Biochemist: This site on a Nitrosospira acyl dehydratase is mostly strands and loops, with charged side chains scattered among small nonpolar ones. How does a nanobody cover the greasy parts while satisfying the polar groups beside them?

The target is: MPLPRDAPPARYLDDMKVGLRFAGDPRVVQEQEIIAFARQFDPQPFHIDAALASQTLFGGLIASGWHTAAMTMRLLLEAFPIGDGTIGLGGEAAWPNPVRANDAIHIEGEVSAVKPSRSHDDRGIVTVRTETKNQNGDVVQTLTANLLVFRRKSKSA

The starting nanobody is: QVQLVESGGGLVQAGGTLKLSCAASGSISSLFRMAWYRQAPGKQRELVASIFQKGPILYADSVKGRFTISKDNAENTLYLRMNSLKPEDTAVYYCKATDIRGRGGADYWGQGTQVTVSS

Here is the predicted structure of the unmutated complex.
Amino acid sequence: MPLPRDAPPARYLDDMKVGLRFAGDPRVVQEQEIIAFARQFDPQPFHIDAALASQTLFGGLIASGWHTAAMTMRLLLEAFPIGDGTIGLGGEAAWPNPVRANDAIHIEGEVSAVKPSRSHDDRGIVTVRTETKNQNGDVVQTLTANLLVFRRKSKSA
Amino acid sequence: QVQLVESGGGLVQAGGTLKLSCAASGSISSLFRMAWYRQAPGKQRELVASIFQKGPILYADSVKGRFTISKDNAENTLYLRMNSLKPEDTAVYYCKATDIRGRGGADYWGQGTQVTVSS
């Protein structure tokens, strides 16, 4: 069973504290990925056709905001894996700057709240703020998410 | 706690080359990321280049192809070699280190070194 080298350990509610920071390695966003996602999920001209996109307020092809969210989720799984899975209960996202082909994006995040369940001893709600940034340091997505997180089961880790 | 001290700034004519150094008071090999930032008069501080612990290097679009970031873990020093300098590169350049180990992590900043590109 291959294990990723240098992968961070999965986190459980027991490991969560307000102010806990995490960050991930950058990934390059390919133009063909932008177009493929958009054709399937967000087929607007400025996400599919570079020539038409150059005539818009964006001045060129940009990724769908939903694609940026999906890439951010992948980066979160790599940087901040949660035991029993990353289970979103809701949140807020914003896209202050677009993602363009050949951008390299990475995440930086922080736990902003930890609220153990009053009804169930084995879980709680953890609020996480995440910024996705490009190679220029521009924020391309902000995400504040409320996550359902369980305590570690059975025995000590 | 890591202290960072930049050096190597100065006055240079457009087209010239400078090499900045950032000496760290402790080990840099385990730091998540080291980076150069710059701040020109009247502008916000902006990212110039980053080097991540696992090796990835990123450059801001404005400097890609002209600047090279590197580090020497044995000497605990971060470098920025700046070629083909333009007046627009005039700024105070800052070294930043990010440590995410343990509780809370920390960001460390140097005092900055002035780079002035004339004509």
């Amino acid at each position: 069973m291959p294990l990723p080298r240098d992968a961070p350990p999965a986190r459980y509610l027991d490991d969560m504290k307000v102010g806990l920071r995490f960050a991930g390695d950058p990934r390059v966003v390919q133009e063909q990925e932008i177009i493929a996602f958009a054709r399937q999920f967000d087929p607007q001209p400025f996400h599919i056709d570079a020539a038409l996109a150059s005539q818009t307020l964006f001045g060129g092809l940009i990724a769908s905001g939903w694609h940026t969210a999906a890439m951010t989720m992948r980066l979160l799984l790599e940087a901040f894996p949660i035991g029993d899975g990353t289970i979103g209960l809701g949140g807020e996202a914003a896209w202050p700057n677009p993602v363009r082909a050949n951008d390299a994006i990475h995440i930086e995040g922080e736990v902003s709240a930890v609220k153990p369940s009053r009804s169930h001893d084995d879980r709680g709600i953890v609020t996480v703020r995440t910024e996705t940034k490009n190679q220029n340091g521009d924020v391309v997505q902000t995400l504040t998410a409320n996550l359902l997180v369980f305590r570690r089961k059975s025995k000590s880790a | 706690q890591v202290q960072l001290v930049e050096s190597g700034g100065g006055l240079v004519q457009a087209g010239g080359t400078l090499k900045l150094s950032c000496a760290a008071s402790g080990s840099i090999s385990s730091l998540f990321r080291m980076a150069w930032y710059r701040q020109a008069p009247g502008k916000q501080r902006e990212l110039v280049a980053s080097i991540f612990q696992k090796g990835p290097i990123l450059y801001a679009d404005s400097v890609k192809g002209r600047f090279t970031i590197s580090k020497d873990n044995a000497e605990n020093t971060l470098y920025l070699r700046m070629n083909s300098l333009k007046p627009e590169d005039t700024a105070v350049y800052y070294c930043k280190a990010t440590d995410i180990r343990g509780r809370g992590g920390a960001d460390y900043w140097g005092q900055g070194t002035q780079v002035t590109v004339s004509s």

Structural biologist: We can take it design by design, numbering each chain sequentially rather than by an antibody scheme. Every structure and binding effect here is inferred by computation, not observed.

Biochemist: What does Leu58Val in the binder's CDR2 do to binding?

Structural biologist: It weakens predicted binding, so the starting sequence remains the parent. Leu58 rests against the target's Pro26, Ala104 and Gln135. Valine is shorter and may not span that patch, though the variant has no reliable pose to confirm this.

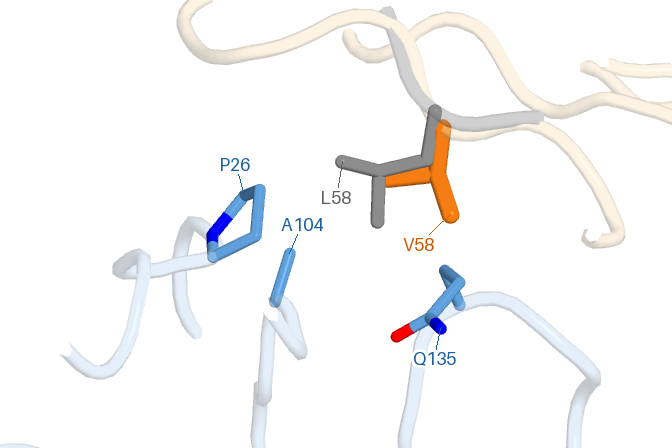
Leu58Val overlaid on the earlier pose near target Pro26, Ala104 and Gln135, with the old side chain gray, the new one orange and target residues blue. In every panel, a dashed line is a polar contact in that particular model; the text counts only contacts that most of the models share.

Biochemist: Lys54Asn with Thr98Leu: keep or toss?

Structural biologist: Keep; predicted binding improves, and this becomes the parent sequence. In CDR2, Lys54 touches target Asp6 and forms a salt bridge with Asp25, whereas Asn54 hydrogen-bonds to Asp25. In CDR3, residue 98 grazes target Arg21 and, as leucine, Glu108 too. A compact amide may suit the site, but neither substitution is isolated.

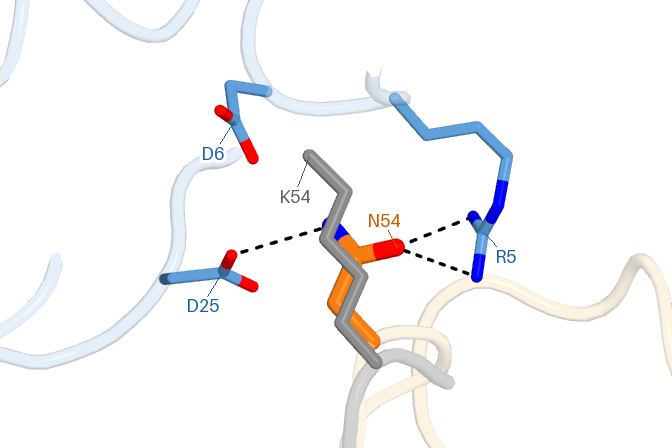
Lys54Asn beside target Arg5, Asp6 and Asp25.

Biochemist: Suppose I'm ordering Phe32Leu, Pro56Leu and Gly104Pro together. Better or worse than the parent?

Structural biologist: Far worse, by prediction. In the parent, CDR1's Phe32 covers target Ala23 and Gly24, Pro56 meets target Pro26, and Gly104 skims the strand around target Gly19. The variant cannot be placed confidently, so the contacts identify no culprit.

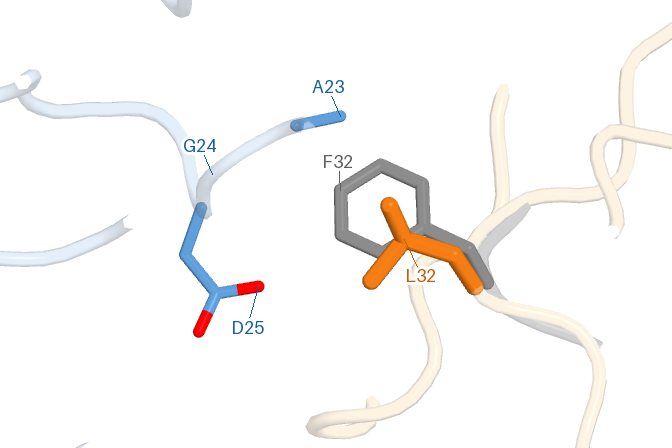
Phe32Leu beside target Ala23, Gly24 and Asp25.

Biochemist: Is Gly104Leu alone a stronger binder?

Structural biologist: No, it is predicted to be weaker. Leucine turns a glancing CDR3 contact into packing against target Gly19, but the binder's Phe32 loses target Gly24. The local gain may shift the fit elsewhere.

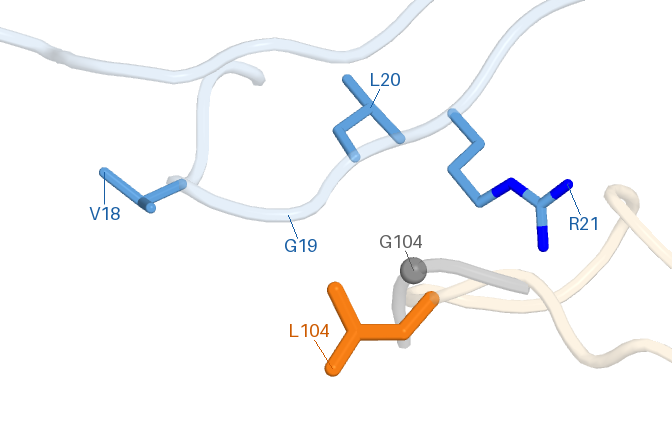
Gly104Leu beside target Val18, Gly19, Leu20 and Arg21.

Biochemist: True or false: a design with Phe32Tyr, Gly104Leu and Ala106Val binds about as well as the parent.

Structural biologist: False; computed binding is much worse, with no dependable pose. Tyrosine adds a hydroxyl to the ring lying on target Ala23 and Gly24, and valine adds bulk where Ala106 brushes target Arg21. Gly104Leu is unfavorable alone, but the others' share is unknown.

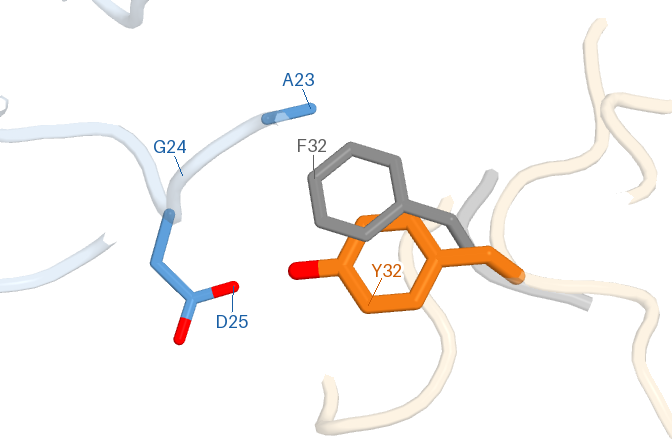
Phe32Tyr overlaid on the earlier pose near target Ala23, Gly24 and Asp25.

Biochemist: Do Phe52Val, Leu58Phe and Gly104Pro make it stickier?

Structural biologist: No, far less sticky in the model, which finds no convincing arrangement. The binder's Phe52 and Leu58 both contact target Pro26, and Phe52 also meets target His106. Shrinking one while enlarging the other may spoil that fit, and proline restricts the CDR3 backbone.

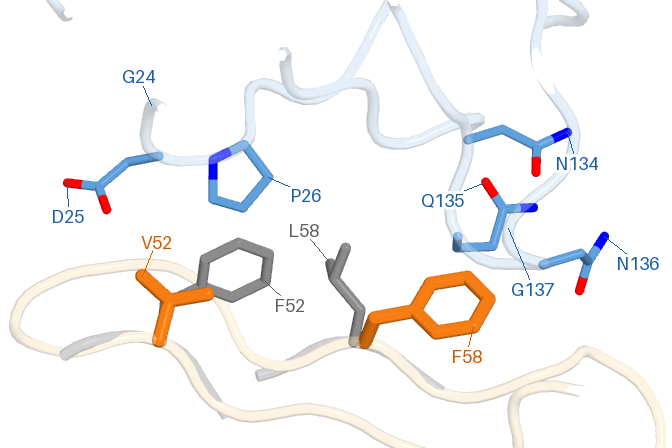
Leu58Phe and Phe52Val overlaid on the earlier pose near target Asp25, Pro26 and Gln135.

Biochemist: What do Phe52Glu, Asn54Ser and Pro56Ser do?

Structural biologist: They sharply weaken predicted binding and leave the pose uncertain. Both rings that lie against target Pro26 become polar residues, and serine may be too short to keep Asn54's hydrogen bond to target Asp25.

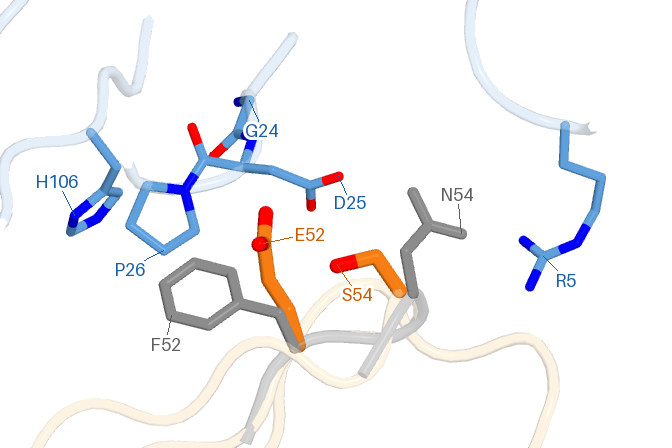
Phe52Glu and Asn54Ser overlaid on the earlier pose near target Asp25, Pro26 and His106.

Biochemist: Phe52Glu, Leu58Ile and Leu98Met: keep or toss?

Structural biologist: Toss; expected binding falls steeply, and no trustworthy pose emerges. A carboxylate seems a poor replacement for the ring against target Pro26 and His106. However, isoleucine also reshapes the packing at 58, and methionine alters a light contact with target Arg21 and Glu108, so blame stays unassigned.

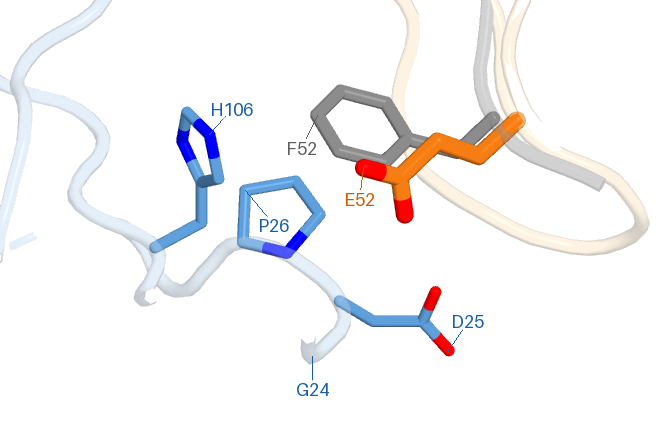
Phe52Glu overlaid on the earlier pose near target Gly24, Asp25, Pro26 and His106.

Biochemist: If I order Ile100Val, Arg101Tyr and Gly104Lys, should I expect better or worse binding?

Structural biologist: Better, the prediction says, and all three enter the parent sequence. Residue 100 moves its packing from target Phe22 to Ala23. Arg101 has no steady partner, whereas Tyr101 lies against target Pro8, and aromatic rings often pair well with proline. Lys104 only grazes target Gly19 and Arg21. The tyrosine is a plausible contributor, though untested alone.

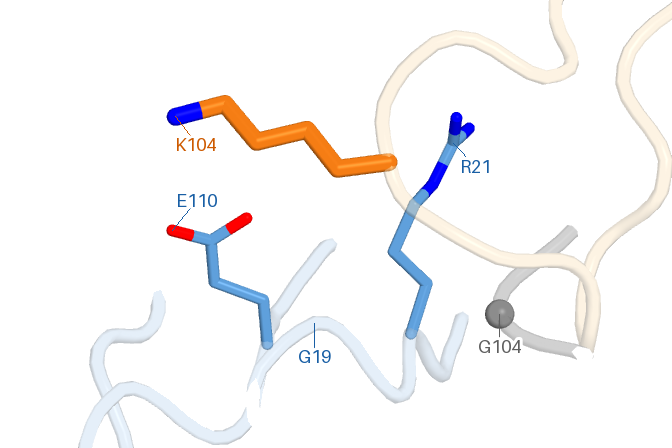
Gly104Lys near target Gly19, Arg21 and Glu110, with the old binder overlaid on the new pose.

Biochemist: Is a design with Asn54Lys, Pro56Ile and Ala106Gly stronger?

Structural biologist: No, it is predicted to be much weaker. Lys54 replaces the hydrogen bond to target Asp25 with a salt bridge, Ile56 touches Asp25 as well as Pro26, and residue 106 still brushes target Arg21. These reasonable-looking contacts don't explain the drop.

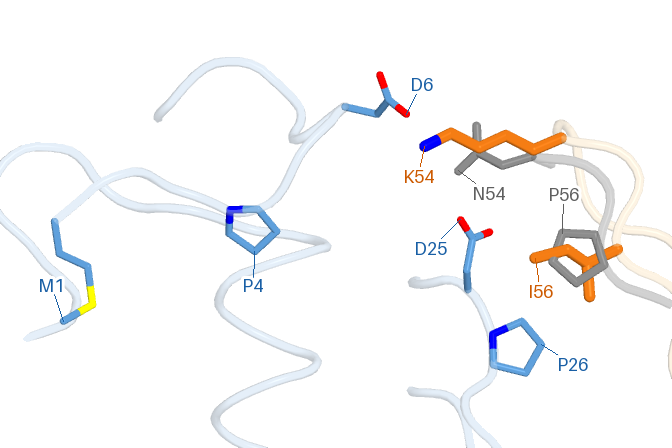
Asn54Lys and Pro56Ile beside target Asp6, Asp25 and Pro26.

Biochemist: True or false: Pro56Ile, Asp99Lys and Ala106Gly leave binding about equal.

Structural biologist: False; modelled binding improves, giving a new parent. Ile56 extends beyond target Pro26 to Pro2 and Asp25. Residue 99, previously without a steady partner, now grazes target Arg21, as does Gly106. The binder's Leu98, Val100 and Tyr101 gain contacts with target Glu108, Arg21 and Arg11, respectively. The previous design shares two of these substitutions, so the contrast points to keeping Asn54, adding Lys99, or both.

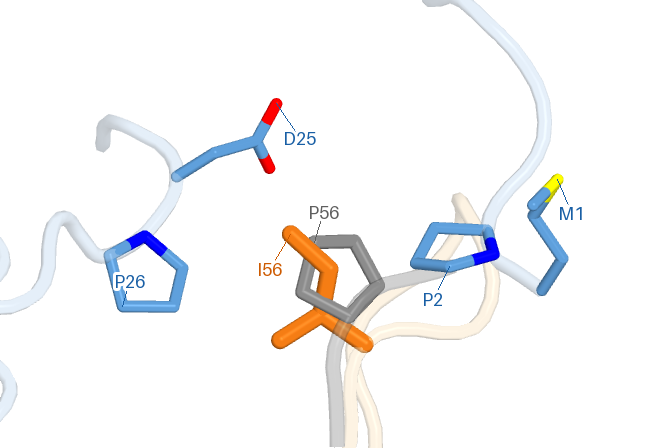
Pro56Ile beside target Met1, Pro2, Asp25 and Pro26.

Biochemist: Do Asn54Met, Gly106Tyr and Asp107Trp make it stickier?

Structural biologist: No, far less sticky by computation, and the pose changes. Residue 54 leaves target Arg5 and Asp25 for Glu108, while Tyr106 finds no stable contact. Asp107's salt bridge with target Arg21 gives way to tryptophan packing on Asp25. Losing these polar pairings may remove what orients the binder.

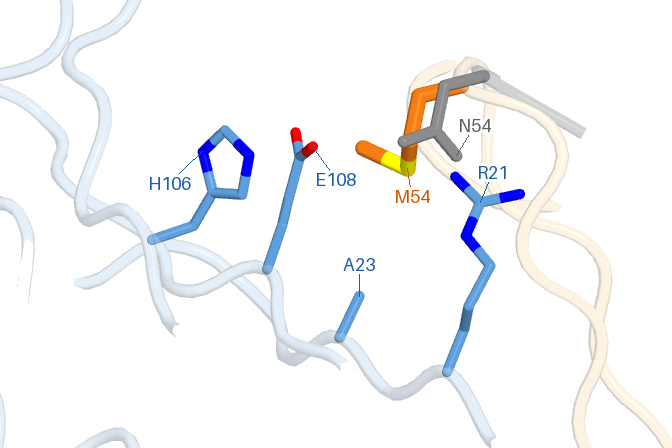
Asn54Met near target His106 and Glu108, with the old binder overlaid on the new pose.

Biochemist: What does Gly102Val do?

Structural biologist: It strengthens predicted binding and is carried forward. Gly102 has no lasting contact, but Val102 makes a backbone-to-backbone hydrogen bond with target Arg21. Valine favors extended conformations, so it may help CDR3 align with that strand. Binder Asn54 gains a hydrogen bond to target Arg5, Arg103 reaches target Lys17, and Val100 trades target Arg21 for Ala23. The cost is Tyr101's hydrogen bonds to target Arg11 and Ala23.

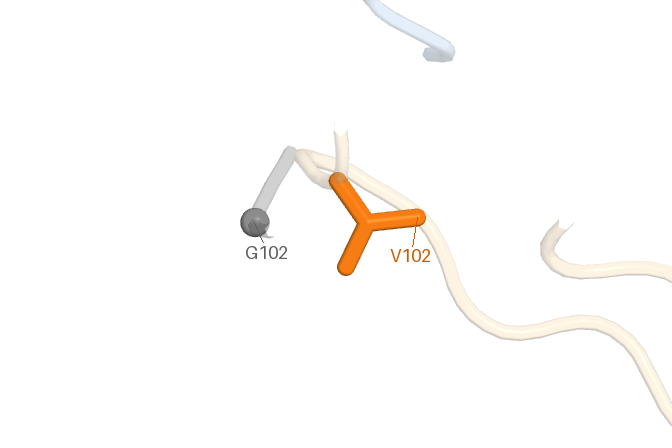
Gly102Val, with no target residue near enough to be drawn.

Biochemist: Asn54Tyr, Gly55Tyr and Tyr101Met: keep or toss?

Structural biologist: Toss; computed binding is far worse. Tyr54 still touches target Arg5 but lacks asparagine's hydrogen bonds to Leu3, Arg5 and Asp25. Tyr55 loses glycine's faint contact with target Pro2, and other contacts with Pro2 and Arg5 disappear. Met101 lies against target Arg11, Phe22 and Phe80 and keeps the Arg21 backbone bond, but gives up Pro8 and a hydrogen bond to Ala79. Either loop could be responsible.

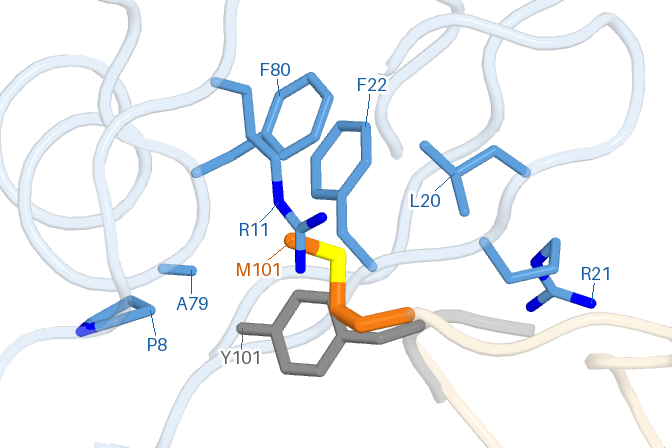
Tyr101Met among target Pro8, Arg11, Phe22, Ala79 and Phe80.

Biochemist: I'm considering ordering Phe32His. Better or worse?

Structural biologist: Neither; it is predicted to be about the same, so the parent keeps Phe32. Histidine still covers target Ala23 and Gly24, losing Arg5 but hydrogen-bonding to the Gly24 backbone. Contacts in CDR2 and CDR3 show both gains and losses. A flat ring of similar size seems sufficient here.

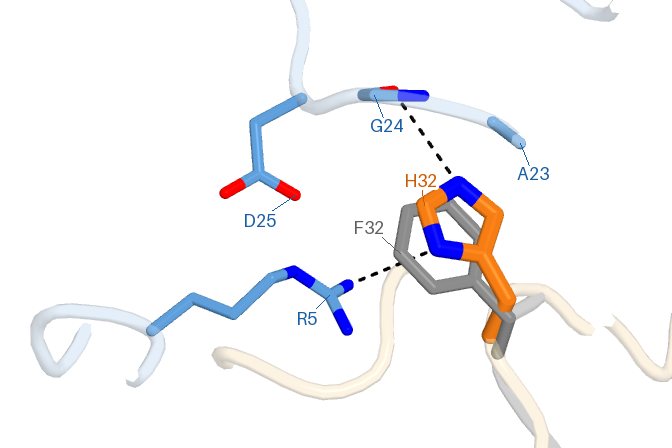
Phe32His beside target Arg5, Ala23, Gly24 and Asp25.

Biochemist: Is Gln53Phe with Val100Trp a stronger binder?

Structural biologist: No, much weaker in the prediction, without a credible pose. Phenylalanine cannot reproduce Gln53's side-chain hydrogen bond to target Arg5, and tryptophan may be too large where Val100 meets target Phe22 and Ala23.

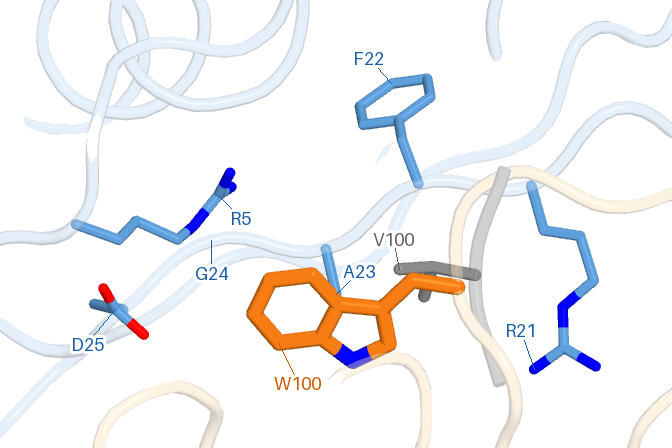
Val100Trp beside target Arg21, Phe22 and Ala23.

Biochemist: True or false: Phe32Ile, Leu58Tyr and Tyr101Arg together match the parent.

Structural biologist: False; predicted binding is far poorer, and the placement is unresolved. The design removes the rings on target Ala23 and Pro8 and puts a larger, more polar residue by target Pro26. Any of these could matter.

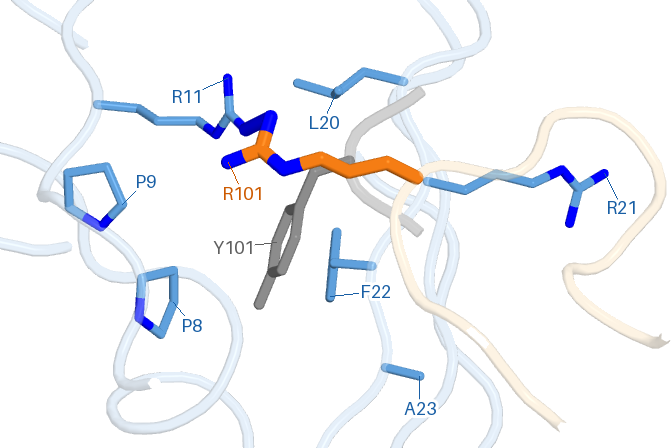
Tyr101Arg beside target Pro8, Arg11, Arg21 and Phe22.

Biochemist: Which design is best overall?

Structural biologist: The one carrying Lys54Asn, Pro56Ile, Thr98Leu, Asp99Lys, Ile100Val, Arg101Tyr, Gly102Val, Gly104Lys and Ala106Gly. It is predicted to bind far better than the start, with a confidently modelled interface.

Its sequence is: QVQLVESGGGLVQAGGTLKLSCAASGSISSLFRMAWYRQAPGKQRELVASIFQNGIILYADSVKGRFTISKDNAENTLYLRMNSLKPEDTAVYYCKALKVYVRKGGDYWGQGTQVTVSS

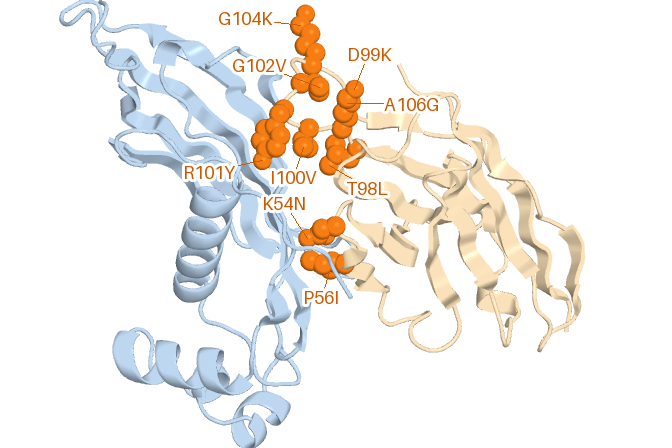
The final complex, with the target pale blue, the binder pale orange and side chains that differ from the start as orange spheres.

Biochemist: So what does this target want from a binder?

Structural biologist: The predictions favor nonpolar packing around target Pro26, supplied by the binder's Phe52, Leu58 and Ile56, and a flat ring at 32, phenylalanine or histidine, over target Ala23 and Gly24. In CDR3 they favor compact Val100, aromatic Tyr101 against target Pro8, and valine at 102, with the loop's backbone bonding to target Gly19 and Arg21.

Polar partners complete the modelled interface: binder amides at 53 and 54 meet target Arg5, with 54 also reaching Asp25. Binder Arg33 pairs with target Glu108, Asp107 with target Arg21, and framework Asp61 with target Gln135 and Asn136.

The predictions disfavor valine at 58 and leucine at 104, each tested alone. They also caution against losing the ring at 52, proline at 104, and bulky replacements at 53, 54, 100 or 107, although that evidence comes only from combined substitutions.